Target, a plasmid stabilization protein from Hyphomicrobiales: MIVVLTNEAKADLERIGDFIAADNPRRAETFIAELLDRCLRLAEMPQAYPLIPRYEQSGIRRRPYENYLVFYRVTQTRVEILHILNGAQDYESILFPQS

Starting binder, a 124-residue nanobody numbered sequentially along its chain: QVQLQESGGGLEQAGDSLRLSCAASGLFSSAFVMGWFRQAPGKEREFVAYINGSDGSTYYTNSVKGRFTISRDNAKNTVYLQMNSLKPEDTAVYYCARAWLGDALGAPEDVDYWGQGTQVTVSS

The two are predicted to dock like this:
């Protein structure tokens, strides 16, 4: 099973790296590598992390790392990384927009 | 925000050597794969070589294996392509490319940022 980063997840990683780099460029480099490693390791046990409470029908799971949450779903062939967001923000509005 | 700047292209004779450089500005991390693609006139952009930022492993397309060497200098945020035993078939615009580690290698669609390209011309 392989891990695929969506364009949205890549944009999230870039934004997180840029935010940290404003004060600590070296930490931005290492933290982004740590986050990516956590994303890629999801292929080892794809169902290890719980579904989002109250949104279980979406099939989207969340994996915490530091102040961030990795949002992903598992298909028959791959793990799709959908977003990587700060746990303090209103991530439900991003993941589940209403018309 | 990320810029990739190639240098070192030029006109060479068959059998000669040339080294291309790609300097990266902005976020540079072991989370990235850096590499080279090339595009000959009238052809699609094709994969040449990658270097994995995490473990330093390298990958080459078959037509350049044994002749080209990719390397990375983390202190200078620079990737190199050493091209030995050049052939006229190596004539192309060479592009530096960045991708996230974990993406499929070898397809232009996986590339996150491209350089502007540097021309390499090999005459017989």
């Amino acid at each position: 099973m392989i891990v695929v980063l969506t364009n949205e997840a890549k944009a999230d990683l870039e934004r997180i790296g840029d935010f940290i780099a404003a004060d600590n460029p070296r930490r931005a480099e290492t933290f982004i590598a740590e986050l990516l490693d956590r994303c890629l390791r999801l292929a080892e046990m794809p169902q290890a992390y719980p579904l989002i409470p109250r949104y279980e029908q979406s099939g989207i799971r969340r994996r915490p790392y530091e102040n961030y949450l990795v949002f992903y779903r598992v298909t028959q062939t791959r793990v799709e990384i959908l977003h990587i967001l700060n746990g303090a923000q209103d991530y439900e509005s991003i993941l589940f927009p209403q018309s | 925000q990320v810029q990739l700047q190639e240098s070192g292209g030029g006109l060479e004779q068959a059998g000669d050597s040339l080294r291309l450089s790609c300097a990266a500005s902005g976020l540079f991390s072991s989370a990235f794969v850096m590499g080279w693609f090339r595009q000959a006139p009238g052809k699609e952009r094709e994969f040449v070589a990658y270097i994995n930022g995490s473990d330093g492993s390298t990958y080459y397309t078959n037509s350049v294996k044994g002749r080209f060497t990719i390397s990375r200098d983390n202190a200078k945020n620079t990737v190199y392509l050493q091209m030995n035993s050049l052939k006229p078939e190596d004539t192309a615009v060479y592009y530096c490319a960045r991708a996230w580690l974990g993406d499929a290698l070898g397809a232009p669609e996986d590339v996150d940022y491209w350089g502007q390209g540097t021309q390499v011309t090999v005459s017989s």

The site comprised a helical face of the target, carrying both charged and hydrophobic residues, and an adjoining strand. In the starting binder's CDR1, L27 lay against target A28, E29 and I32, S29 hydrogen-bonded to the E29 backbone, and A31 touched L36. In CDR3, W100 rested on target K10, L13 and I32, and L101 on L40. Binder R98 and D103 formed salt bridges with E14 and K10, respectively, while binder D112 sat near the like-charged E14. All structures and binding changes described here were computed, not measured.

The first candidate, L27R/N52R/L105R, was expected to bind more tightly than the starting design. Binder position 27 exchanged its packing on target A28, E29 and I32 for a salt bridge with D18. R52 in CDR2 made no lasting contact, and R105 in CDR3 only grazed the strand. The new charge pair may have helped, but no swap was isolated. This candidate became the parent sequence.

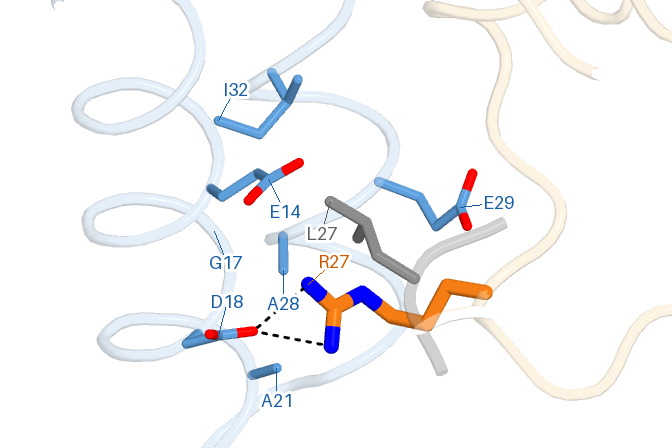
L27R is shown near target D18, A28, E29 and I32, with the old side chain gray, the new one orange and target residues blue. These views use one predicted model apiece and draw its polar contacts as dashes; a bond that most other predictions lack is treated as absent in the text.

For R27I/L101K/G102F, the prediction was much worse binding, and no reliable pose emerged. The swaps removed the charge that paired with target D18, placed a lysine where leucine had met target L36 and L40, and added bulk near V3. Any of these could have been responsible.

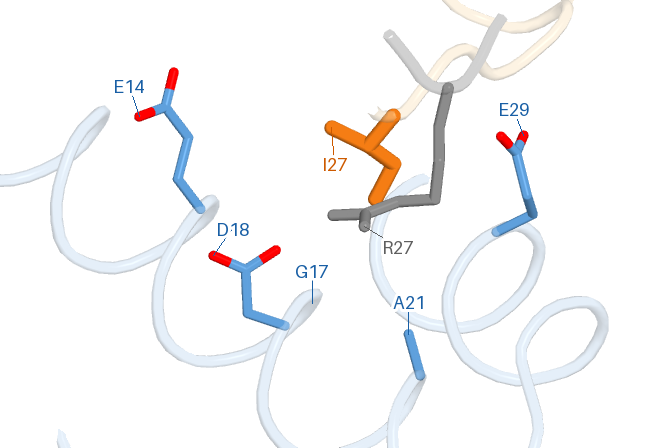
R27I is shown near target E14, D18 and E29, with the variant laid onto the earlier pose.

With R27D/S30F/W100G included, the binder was predicted to fall far behind the parent sequence. It could not be placed with confidence. Aspartate probably repelled target D18, and glycine left no side chain to cover K10, L13 and E14. Binder S30 had bonded to E29 through backbone, so the effect of its replacement was less clear.

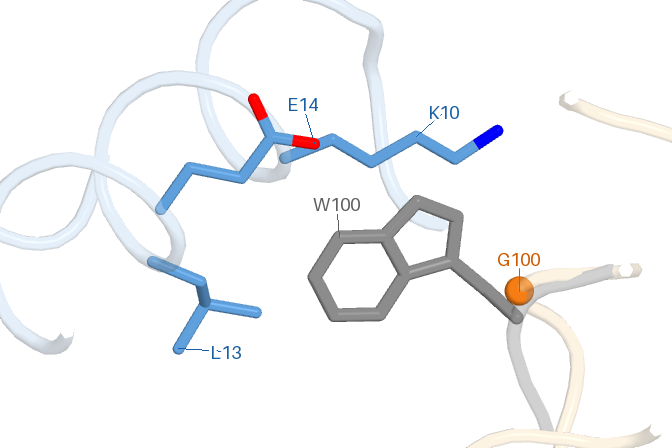
W100G is shown near target K10, L13 and E14, with the variant laid onto the earlier pose.

D55G/G102I improved predicted binding, and both swaps were carried forward. Neither new residue touched the target consistently, but the pose shifted. Binder A31 settled on target I32 and A33, R52 reached L40, and D103 lost its salt bridge with K10. The benefit therefore appeared indirect, perhaps arising from altered loop shape.

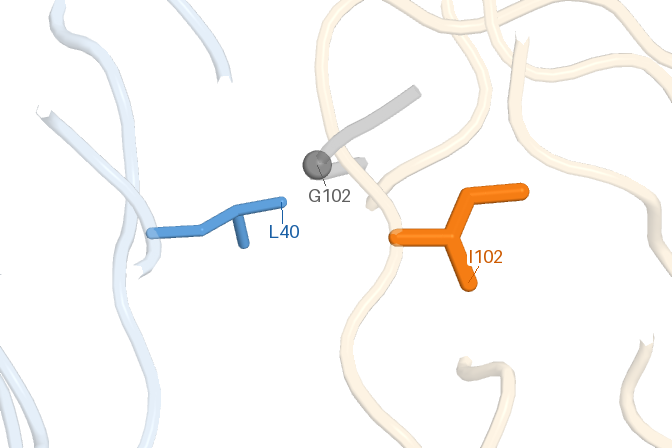
G102I is shown near target L40.

F28L rendered the modelled binder far less sticky toward the target. The CDR1 phenylalanine had lain across target G17, A28 and E29, whereas leucine held no stable contact. The pose moved, and binder W100 left target I32. A broad ring probably suited the shallow surface left by glycine and alanine.

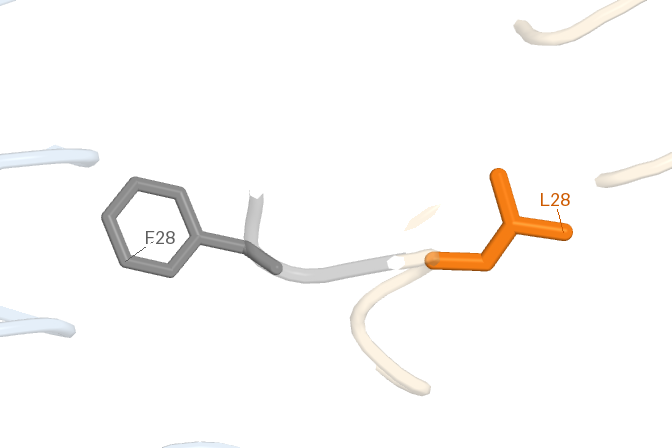
F28L is shown with the old binder laid onto the new pose, no target residue being close enough to draw.

When F28W was assessed, its predicted binding was about level with the parent sequence. Tryptophan retained the contacts with target G17, A28 and E29 and extended to L13, E14 and D18. The position seemed to accept either aromatic ring, with no evident reward for wider coverage, and F28 was kept.

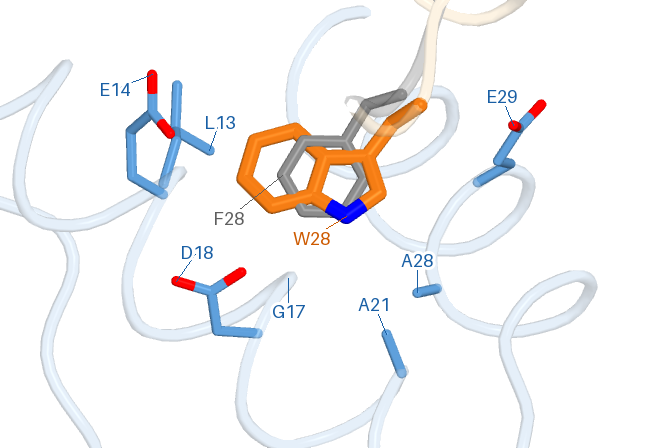
F28W is shown among target L13, E14, G17, D18, A28 and E29.

The L101R candidate was expected to bind far more weakly than the parent sequence. Leucine had occupied a hydrophobic patch formed by target V3, L5, L36 and L40, and arginine yielded no dependable pose. Burying a charge there was probably costly, consistent with the earlier candidate containing L101K.

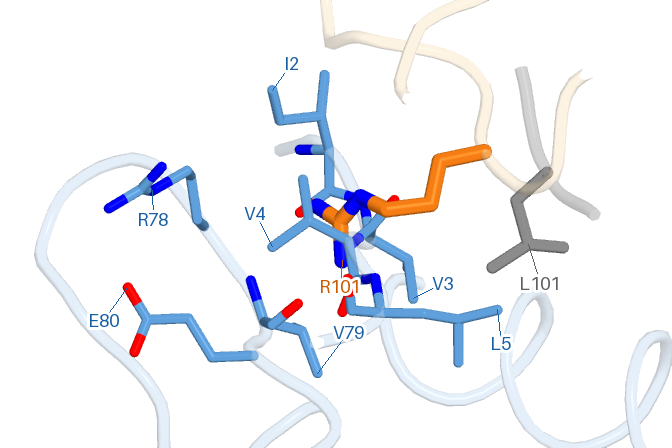
L101R is shown near target I2, V3, V4 and L5, with the variant laid onto the earlier pose.

The outlook for D103V was much poorer binding. Binder D103 had rested against target I2, and valine lost that contact despite being more hydrophobic. The contacts did not explain so large a drop, although aspartate may have supported the conformation of CDR3.

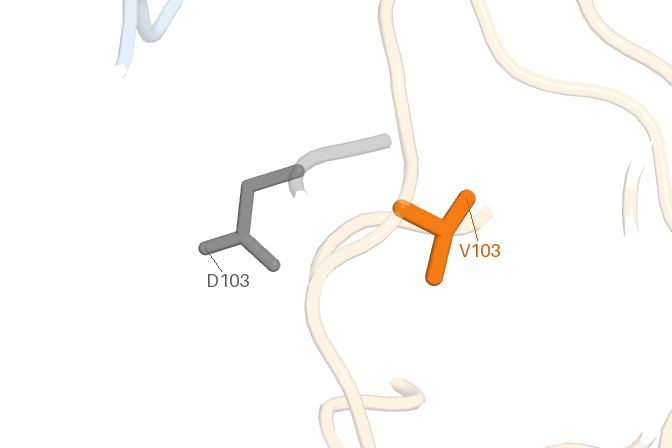
D103V is shown with the old binder laid onto the new pose, no target residue being close enough to draw.

With S54L present, the binder was predicted to outbind the parent sequence. The CDR2 serine had only brushed target A33 and D37, while leucine packed against T30 and A33. Covering these small helical side chains with a nonpolar group apparently outweighed the loss of contact between binder W100 and target I32. The swap was retained.

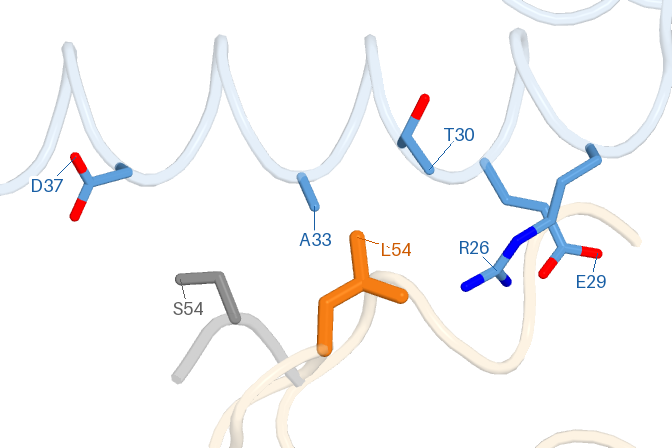
S54L is shown near target T30, A33 and D37.

R52Y/L101A sharply weakened predicted binding. Tyrosine still touched target L40 but could not maintain the salt bridge that R52 had by then formed with D37. Alanine scarcely reached the patch where L101 had met V3, L5 and L36. Binder D110 gained a salt bridge with target K10, while R27 lost one with E14. Either swap could have driven the decline.

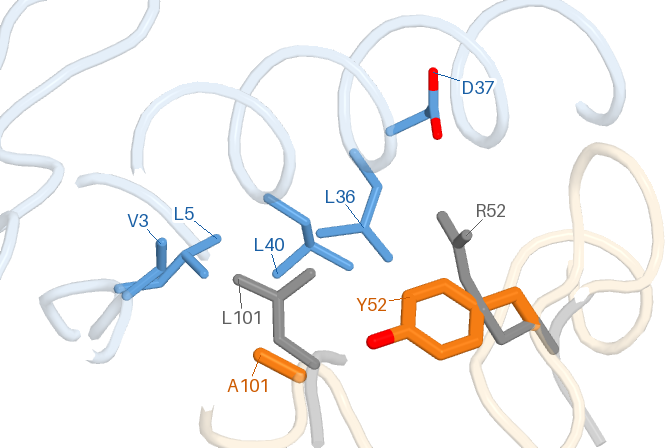
L101A and R52Y are shown near target V3, L5, L36, D37 and L40.

R27H/W100F left the binder much less adherent in the prediction. Binder R27 had paired with target E14 and D18, whereas the shorter, mostly neutral histidine merely skimmed A21. Phenylalanine preserved the tryptophan's packing on K10, L13, E14 and L36 but lost L5. The costs of the missing charge and the smaller ring could not be separated.

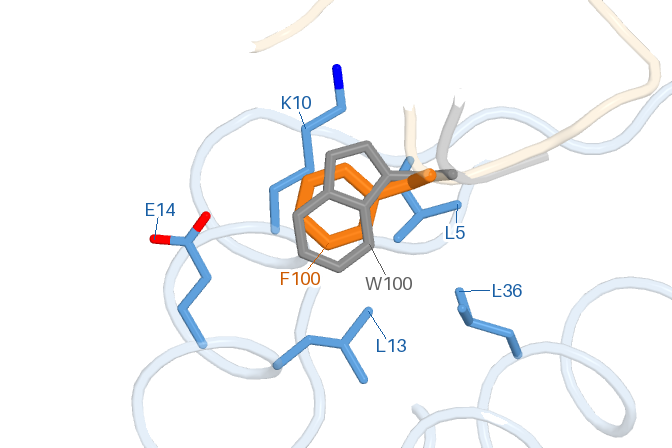
W100F is shown near target L5, K10, L13, E14 and L36.

On assessment, W100D was predicted to underperform the parent sequence by a wide margin. Aspartate formed a salt bridge with target K10 but gave up L5, L13, E14 and L36, and binder F28 came away from D18, A28 and E29. A charge pair apparently could not replace the broad packing of tryptophan.

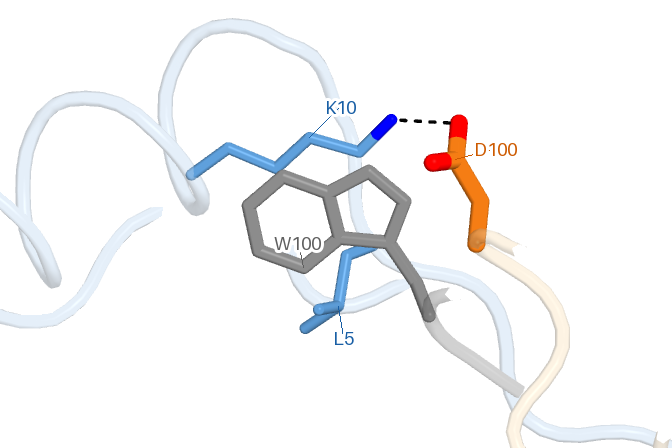
W100D is shown near target L5 and K10, with the old binder laid onto the new pose.

D103M was expected to hold the target far more weakly. Methionine might have suited target I2, which the aspartate had touched, yet no credible pose was obtained. As with valine, added hydrophobicity did not help, again suggesting a role for D103 beyond its visible contact.

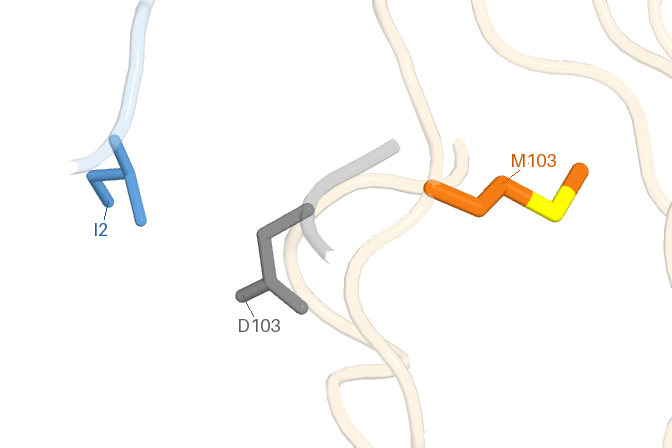
D103M is shown near target I2, with the variant laid onto the earlier pose.

For S29V, the computed result was better binding, and the candidate became the parent sequence. Serine and valine at this CDR1 position both touched target E29 only marginally, so the contacts did not account for the gain.

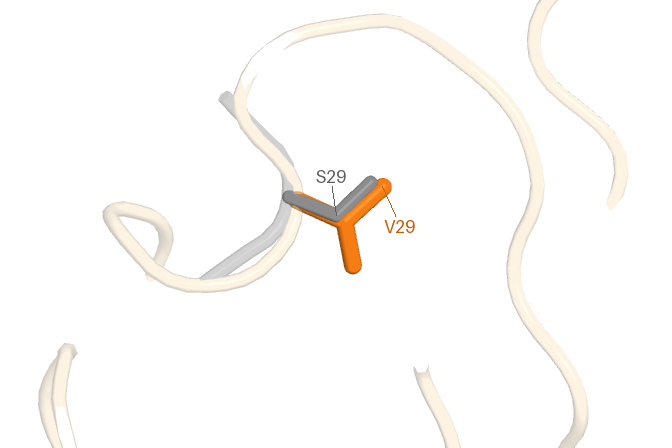
S29V is shown, with no target residue close enough to draw.

With F28G/W100Q included, the binder was predicted to trail the parent sequence badly, and its placement was uncertain. The swaps removed the ring over target G17, D18, A28 and E29 together with the ring spanning L5, K10, L13, E14 and L36. The result agreed with the earlier nonaromatic replacements at each position.

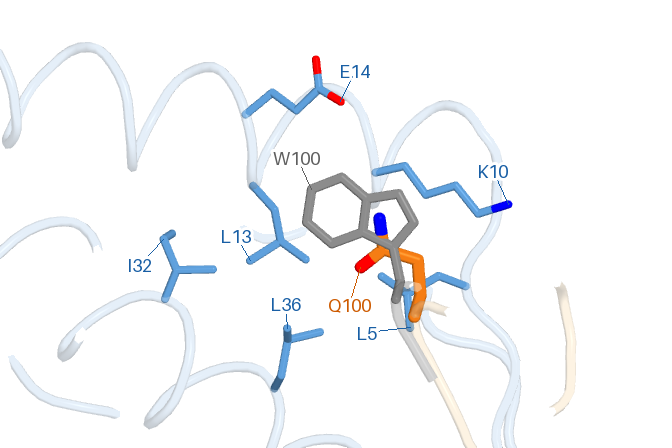
W100Q is shown near target L5, K10, L13, E14, I32 and L36.

R27L/D103S/P108V reduced predicted binding. Leucine made only glancing contact with target D18, where arginine had formed a salt bridge. Serine still packed on I2, and binder position 108 remained without a steady partner. The lost charge pair was a plausible cause, although the other swaps may have contributed.

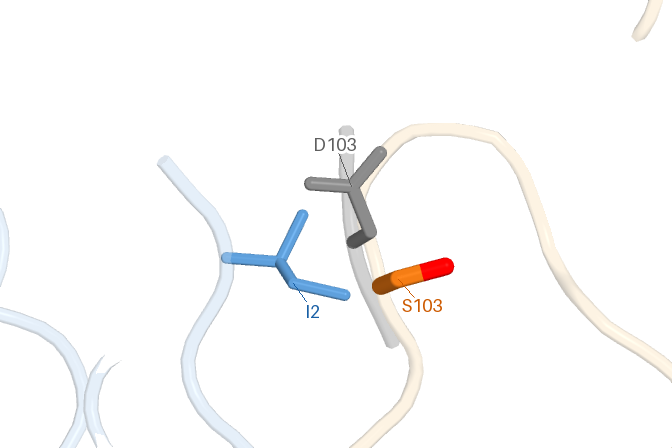
D103S is shown near target I2.

The best design carried L27R/S29V/N52R/S54L/D55G/G102I/L105R. It had a confidently modelled interface and was predicted to bind far better than the starting design.

Final sequence: QVQLQESGGGLEQAGDSLRLSCAASGRFVSAFVMGWFRQAPGKEREFVAYIRGLGGSTYYTNSVKGRFTISRDNAKNTVYLQMNSLKPEDTAVYYCARAWLIDARGAPEDVDYWGQGTQVTVSS

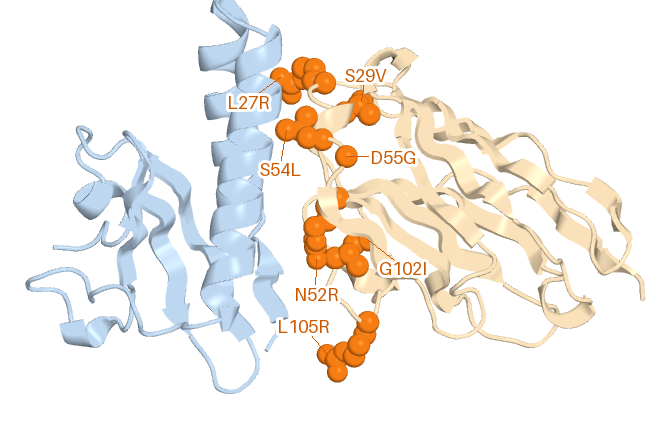
The whole final complex is shown with the target pale blue, the binder pale orange and side chains that differ from the start as orange spheres.

Overall, the predictions favored a binder that covered the helical face and adjoining strand with large nonpolar side chains. Binder position 28 called for an aromatic ring, phenylalanine or tryptophan, over target G17, A28 and E29. Position 100 did best with tryptophan across L5, K10, L13, E14 and L36, position 101 with leucine against V3, L5 and L36, and position 54 with leucine on T30 and A33. Arginine was favored at binder position 27, opposite D18, and at 52, beside L40, although neither was tested alone. Binder S30 and A31 added a hydrogen bond to E29 and packing on I32 and A33. D103 and V29 were preferred for reasons the contacts left open, as was the pair G55 and I102. The predictions argued against nonaromatic residues at 28 or 100, positive charge at 101, hydrophobic replacements at 103 and, less conclusively, removing the positive charge at 27.